Reading an antibody interface against a winged helix-turn-helix protein

The starting design is an antibody Fv modelled against a winged helix-turn-helix domain-containing protein from Gammaproteobacteria. Every structure and binding outcome here comes from computation, not experiment.

Target: MTEPLPTSAKAQRERLFAYLLAHHQINTADCRSKLDILHPPARVLELRRQGHRIYTHWETIDTGKAKHRIGRYVLFSEGGE

Starting design: VH: QVQLVQSGAEVKKPGSSVKVSCKASGGTSKYSYVSWVRQAPGQGLEWMGWIFDRFSYTNYAQKFQGRVIITADESSNTAYMELNSLKSEDTAVYYCAKYYKLTKRTSGGYYSRYDEIWGQGTMVTVSS VL: DIVLTQTPLSLPVSLGDQASISCRSSQSFLGSNGNSLFHWYLQKPGQSPKLLIYKVSNRASGVPDRFSGSGSGTDFTLKISRVEAEDLGVYFCSQLDYLLVITFGAGTKLELK

Here is the predicted structure of the unmutated complex.
């Protein structure tokens, strides 16, 4: 049995940051399902306060019965050329 | 142009500790991170953990949790891997690898680049 | 946990041959944009591993176009269209999970017949 992921805000921020660096973006549904982060906007705000340049892009998901607005977070980085 | 230079080979006794350094010469990136990977003689590659050096965020492989400490010194552009309670099966070449990523917004989406540089390796021999 | 299975483990070739190496993962890790952090490395004798292909199909800087990567989901392939002497060594596949935990395949030794 795999141990559950740590639930502290610090652990969630570190998972989110690692994912964003590797994959450059994530939406809120994936934050929950892939990273076990219940309140992604709070973690994103905390990361921004730490100086990370994270942009929120709003996208619409159409389920065929309703449209839902979901956030997509993108990490912008400096470096390279 | 970026190079990673690791500290020299070490011979250690079981139960002791080793601390391997990895100095980057050049390359400035806020969002780089360093992984440590080892390779026992004649064996494959085994990931040990990473650090986001500017932020001191770490993650360790479960096998090494409690025995490994990965740190970084931003002022010297150097990362360190310390492995405690050494056993003979810890005999391996220890590599650092540094990852650089740039992601920025464009009119048509997002641009990203990926770059990865490995150190020369540090042989650590654990024997009585 | 995650296992990467490389086949074959040894691949004897003649120079100029086409070579193909397979890697199968026990689990898929697709990012929000459909990207998979699946990479290939070459380790030449006495050297550090060197990144060859990143994110399934992207050649790293300085890698000749005779190297190509492909795959999706859990099945990935590295191909060399015409093997040269400088291509000999051990090829490793790798995959990162969503937390950047890296798993490596056992390696495929590309060697002369």
């Amino acid at each position: 049995m795999t141990e559950p992921l740590p639930t502290s805000a610090k652990a969630q921020r570190e998972r989110l940051f690692a994912y964003l660096l590797a994959h450059h973006q994530i939406n809120t549904a994936d934050c929950r399902s892939k990273l076990d982060i219940l309140h992604p906007p709070a973690r994103v705000l905390e990361l921004r306060r730490q100086g990370h340049r994270i942009y929120t892009h709003w996208e619409t998901i159409d389920t065929g019965k309703a449209k839902h607005r979901i956030g997509r977070y993108v990490l912008f980085s400096e470096g390279g050329e | 142009q970026v190079q990673l230079v690791q500290s020299g080979a070490e011979v250690k006794k079981p139960g002791s500790s080793v601390k391997v350094s990895c100095k980057a010469s050049g390359g400035t990136s806020k969002y780089s991170y360093v992984s440590w990977v080892r390779q026992a003689p004649g064996q494959g590659l085994e990931w040990m953990g990473w650090i986001f050096d500017r932020f001191s965020y770490t993650n360790y492989a479960q096998k090494f949790q409690g025995r490994v400490i990965i740190t970084a010194d931003e002022s010297s552009n150097t990362a360190y891997m310390e492995l405690n309670s050494l056993k003979s099966e810890d005999t391996a070449v220890y590599y650092c690898a540094k990852y650089y990523k740039l992601t920025k917004r464009t009119s048509g989406g997002y641009y990203s680049r990926y770059d990865e540089i490995w150190g020369q390796g540090t042989m650590v021999t654990v024997s009585s | 946990d995650i296992v990467l299975t490389q086949t074959p483990l040894s691949l004897p070739v003649s120079l100029g041959d086409q070579a193909s190496i397979s890697c199968r993962s026990s689990q898929s890790f697709l990012g929000s944009n459909g990207n998979s952090l699946f990479h290939w490395y070459l380790q030449k004798p006495g050297q550090s591993p060197k990144l060859l292909i990143y994110k399934v199909s992207n050649r790293a800087s300085g890698v000749p176009d005779r190297f190509s990567g492909s795959g999706s989901g859990t099945d990935f392939t590295l191909k060399i269209s015409r093997v040269e002497a400088e291509d000999l060594g051990v090829y490793f596949c790798s995959q990162l999970d969503y937390l950047l935990v890296i798993t490596f395949g056992a390696g495929t030794k590309l060697e002369l017949k």

Numbering is sequential along each chain. Binder residues carry VH or VL; all others are the target's.

VH Y31, VH F52, VH F55 and VH Y57 gather around F17 on a target helix, while VL L100 rests on nearby A18 and A22. CDR-H3 follows the target's F76 to E78 loop. VL S32 hydrogen-bonds to Y19, N27 and D30, and VL Y98 lies against Y19 and K34. Each step mutates the best design so far, called the reference, and only improvements are kept.

Q: How does VH T28P + VH Y31F + VH F55Y fare compared with the reference?

A: It is predicted to fare worse. VH Y31 hydrogen-bonds to target H52, and phenylalanine lacks its hydroxyl. VH F55Y adds a hydroxyl beside F17 and H52, while VH T28 has no lasting contact to lose. The variant has no reliable pose, so blaming the missing hydroxyl is only an inference.

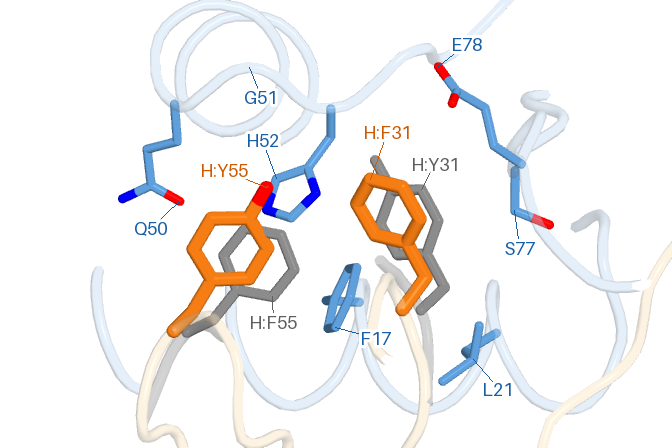
VH Y31F + VH F55Y overlaid on the reference pose near target F17, L21 and H52, with old side chains gray, new ones orange and target residues blue. These views use one predicted model apiece and draw its polar contacts as dashes; only those that persist from model to model count as bonds in the text.

Q: Is binding preserved, improved or reduced following VH L102Y + VH S112R + VL L99M?

A: Predicted binding is roughly preserved, and the reference stays. VH R112 settles against target H24, and VL M99 keeps leucine's contact with R15. However, VH Y102 leaves E78 and only grazes S77, and CDR-H3 loses contacts with A22 and V74. Gains and losses may cancel.

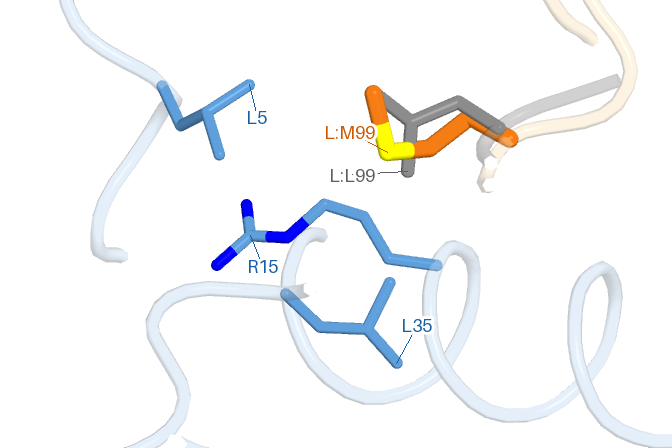
VL L99M beside target L5, R15 and L35.

Q: Is VH Y31V + VL S32G + VL Y98L a favorable change?

A: No, it is predicted to be unfavorable. Smaller aliphatic groups replace the rings that meet target F17 and L21 at one site and Y19 and K34 at the other. Glycine removes the hydroxyl near D30. Any of these could matter, but the variant cannot be placed with confidence.

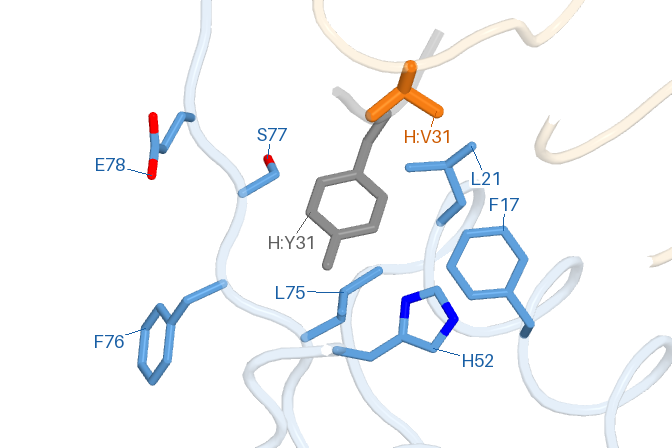
VH Y31V overlaid on the reference pose near target F17, L21, H52 and S77.

Q: What happens to predicted affinity with VH T28G + VH Y31S + VL Y98I?

A: Predicted affinity falls. The same tyrosines disappear, and the pose is again uncertain. Serine retains a hydroxyl but is probably too short to span target F17, L21 and H52 as VH Y31 does.

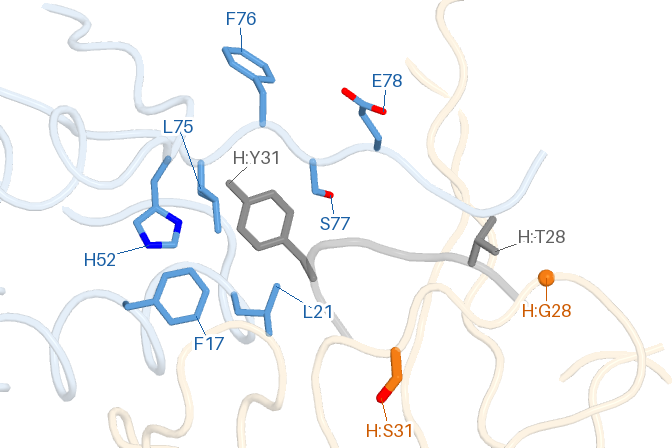
VH Y31S + VH T28G overlaid on the reference pose near target F17, H52 and E78.

Q: Where does VH S29K + VH R105T + VL S32I land relative to the reference?

A: Below it, by prediction. In the reference, VH S29 only brushes the target, whereas VH R105 stretches along Y55 and F76. Threonine shortens that reach, and VL I32 brings a greasy branch to the polar site around N27 and D30. No dependable pose emerges to test either explanation.

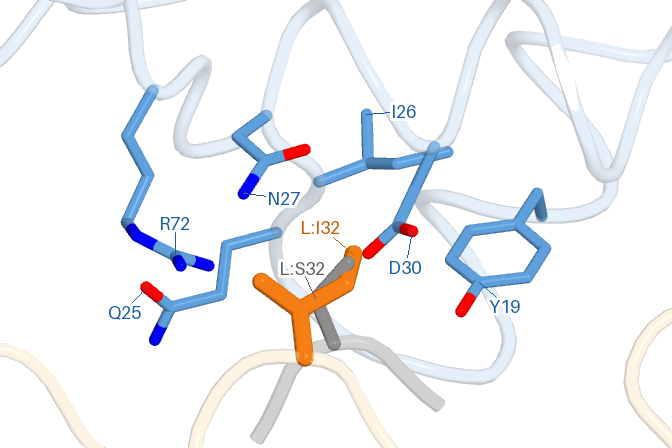
VL S32I beside target Y19, N27, D30 and R72.

Q: How does VH F55W + VL L37A + VL L100D stack up against the reference?

A: Far behind it in predicted binding. VL L100 covers target A18 and A22, where burying aspartate's charge would probably be costly. VL L37A trims a side chain touching A22 and H23, and VH F55W enlarges the ring beside F17. The new arrangement is too uncertain to read.

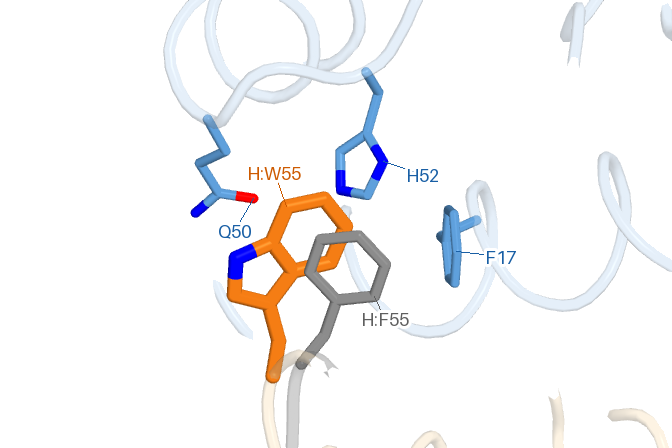
VH F55W overlaid on the reference pose near target F17, Q50 and H52.

Q: How does VH Y33F + VH F52L + VL Y98E fare against the target?

A: It is predicted to fare far better and becomes the reference, carrying all three mutations forward. VL E98 gives up tyrosine's contact with target Y19 but forms a salt bridge with the positively charged K34. VH F33 nestles against A18 and L21, where tyrosine only skimmed L21, while the smaller VH L52 retains just A18. VL S32 also gains hydrogen bonds to R72, although VH Y57 leaves F17 and VL L99 leaves R15. Charge pairing and a better hydrophobic fit plausibly both help, but no mutation is tested alone.

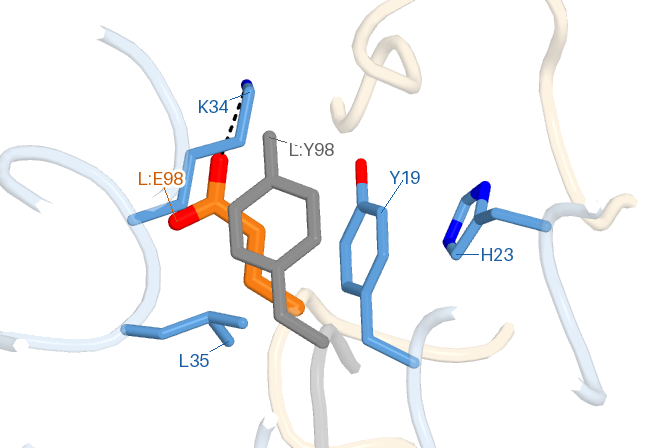
VL Y98E beside target Y19, H23, K34 and L35.

Q: Does VH S112K + VL L30Y + VL L100F preserve, improve or reduce binding?

A: Predicted binding is greatly reduced. In the reference, VH S112 hardly reaches target H24, and VL L30 bonds to K34 through its backbone. VL F100 remains hydrophobic, but its rigid ring may be too bulky for leucine's place against A18 and A22. Without a trustworthy pose, that remains a guess.

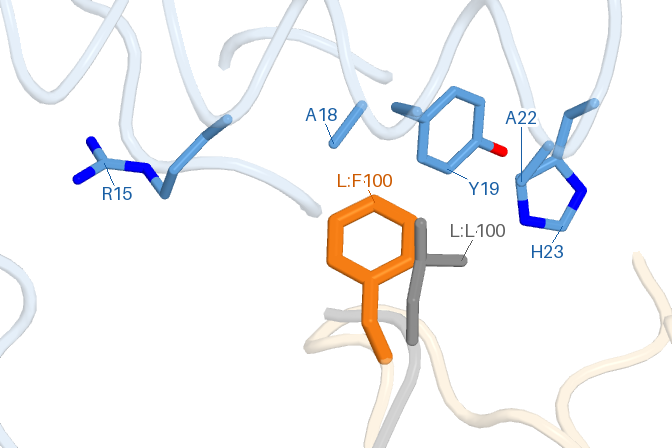
VL L100F beside target A18, Y19 and A22.

Q: Would you call VH R113S + VL G31W + VL L99D favorable for binding?

A: No, the prediction is strongly unfavorable. VL W31 presses on target Y19, H23, D30 and K34, a patch glycine scarcely meets. Yet neighboring VL S32 loses its hydrogen bond to Y19, its bond to the N27 backbone and its packing against I26, despite finding another bond to N27. VL D99 loosens its contact with L5, and VH position 113 stays unengaged. Added bulk may disturb more than it supplies.

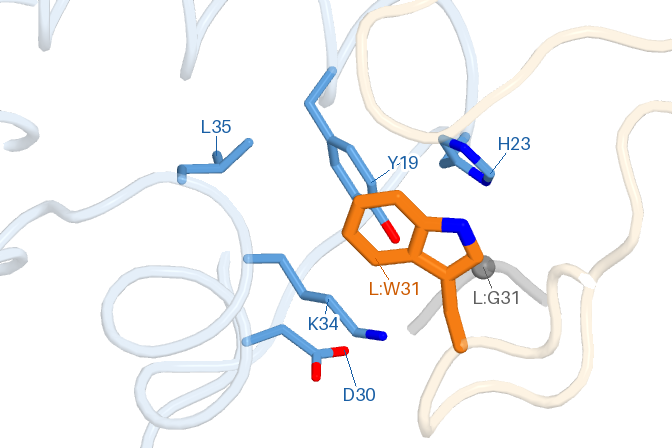
VL G31W beside target Y19, H23, D30 and K34.

Q: How does predicted affinity change with VH Y99F + VH R113Y + VL L99F?

A: Predicted affinity drops. The VH mutations change little at the interface, and VL F99 adds target R15 to the existing L5 contact. Next door, however, VL E98 loses its packing and salt bridge with K34, a likely reason for the decline.

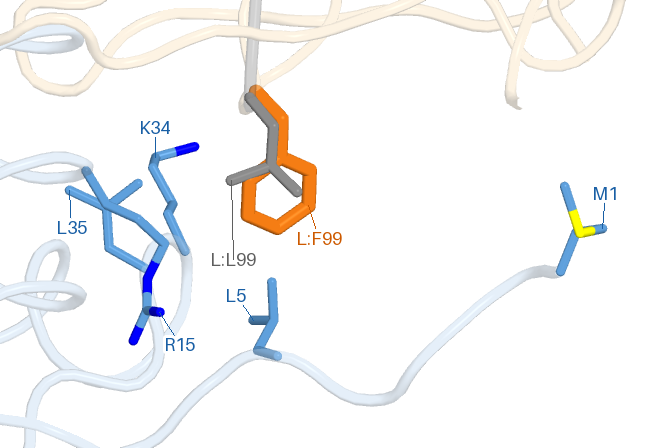
VL L99F beside target L5, R15 and K34.

Q: Where does VH F33L + VH Y99R + VL G31S land?

A: Far below the reference in predicted binding. VH L33 loses target A18 and only brushes L21, while VH R99 loses tyrosine's faint contact with that helix. VL S31 touches the target lightly, as glycine does, but VL S32 again lets go of Y19 and I26. Even a small side chain here may unsettle the loop.

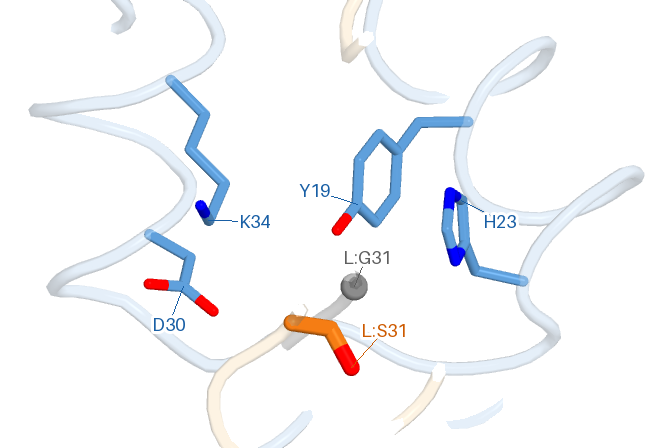
VL G31S beside target Y19, H23, D30 and K34.

Q: How does VH T28N + VL L99N + VL L100Q measure up to the reference?

A: It is predicted to trail far behind. VH T28 has no stable contact, but the VL leucines cover target L5, A18 and A22. These nonpolar side chains offer amides no hydrogen-bonding partners, which may explain why no convincing pose appears.

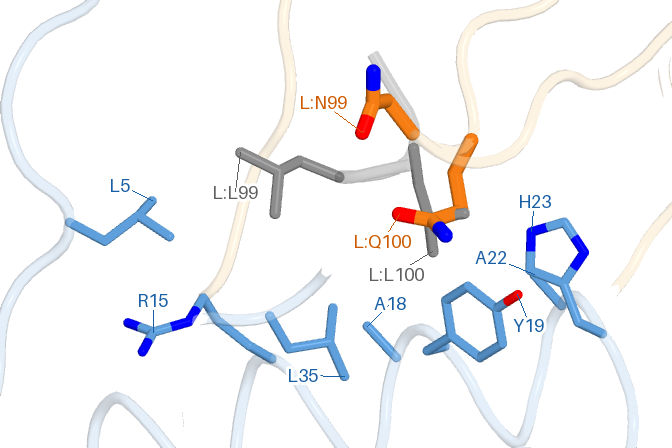
VL L100Q + VL L99N beside target L5, R15, A18 and A22.

Q: How does VH Y31W + VH Y110F + VL G31K fare?

A: Far worse, according to the prediction. VH W31 keeps target L21 and H52 but loses F17, S77 and the H52 hydrogen bond. VH F110 keeps F76 but loses V74 and tyrosine's bond to H57. VL K31 finds no steady partner, while VL L30 releases K34 and VL S32 releases Y19 and I26. The damage could come from several places.

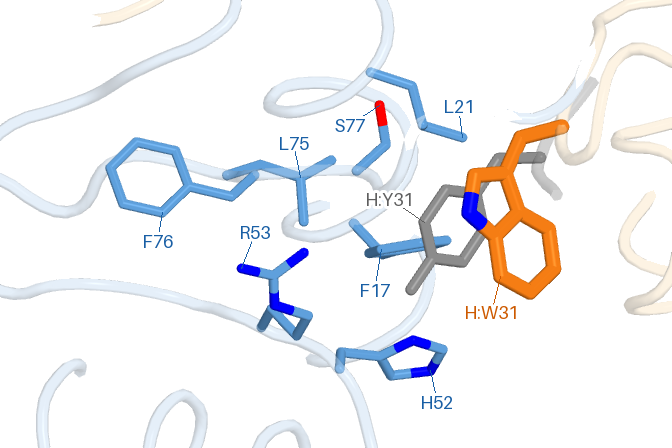
VH Y31W beside target F17, L21 and H52.

Q: Is binding preserved, improved or reduced after VH Y99M + VH Y100S + VH R105L?

A: Predicted binding is about preserved, so these mutations are not kept. The tyrosines have little or no target contact to lose. VH L105 lies against F76 as arginine does and adds a backbone hydrogen bond with E81, suggesting that this position does not need a positive charge.

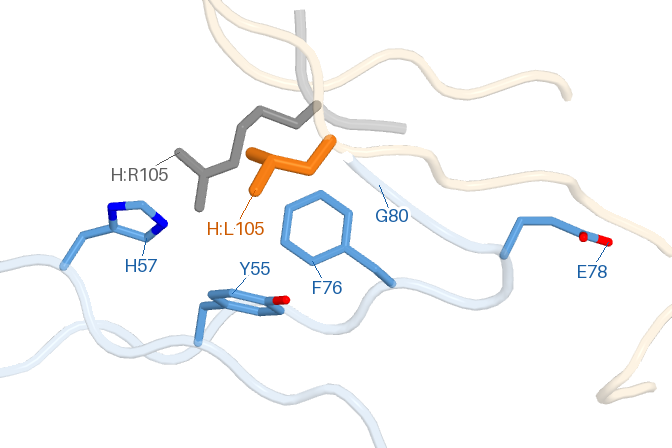
VH R105L beside target Y55, F76 and E78.

Q: Is VH Y31W + VH K101F + VH K104S a favorable change?

A: Yes, it is predicted to be favorable, and all three mutations enter the reference. VH F101 trades lysine's contact with target H24 for A22, keeping L21 and the backbone bond to S77; a ring plausibly suits this nonpolar patch. VH W31 loses S77 and the H52 hydrogen bond but this time covers F17 along with L21 and H52. VH S104 remains peripheral. Elsewhere, VH L52 gains L21 and VH T103 gains a backbone bond with E78, while VL L37 loses A22. Since VH Y31W also appears in the previous step, its companions evidently matter.

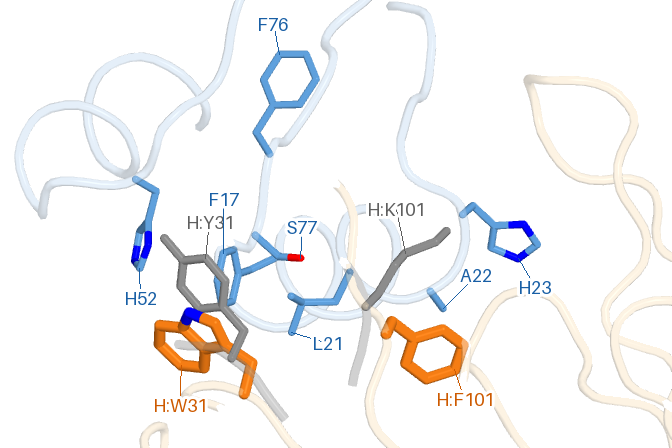
VH Y31W + VH K101F beside target F17, L21, A22 and H52.

The best design, predicted to bind far better than the start, combines VH Y31W + VH Y33F + VH F52L + VH K101F + VH K104S + VL Y98E.

Final design: VH: QVQLVQSGAEVKKPGSSVKVSCKASGGTSKWSFVSWVRQAPGQGLEWMGWILDRFSYTNYAQKFQGRVIITADESSNTAYMELNSLKSEDTAVYYCAKYYFLTSRTSGGYYSRYDEIWGQGTMVTVSS VL: DIVLTQTPLSLPVSLGDQASISCRSSQSFLGSNGNSLFHWYLQKPGQSPKLLIYKVSNRASGVPDRFSGSGSGTDFTLKISRVEAEDLGVYFCSQLDELLVITFGAGTKLELK

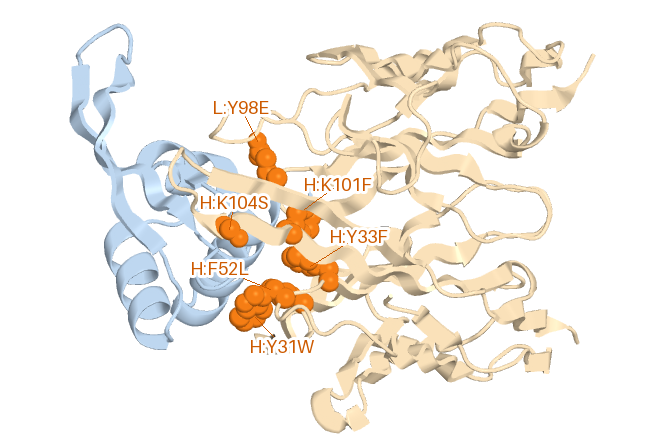
The final complex, with the target pale blue, the binder pale orange and side chains that differ from the start as orange spheres.

What does this target want? Because the mutations come in groups, each preference is an inference. The predictions favor hydrophobic cover over target F17, A18, L21 and A22: tyrosine or tryptophan at VH 31, phenylalanine at VH 33 and VH 101, and leucine at VH 52 and VL 100. Around that patch they favor polar partners, with VL E98 pairing with K34, VL S32 bonding to Y19, N27, D30 and R72, and the CDR-H3 backbone meeting S77 and E78.

They disfavor small residues at VH 31, charged, polar or bulkier replacements for VL L100, and giving up VL G31 or VL S32. Above all, they favor new contacts that leave the neighboring hydrogen bonds and salt bridge intact.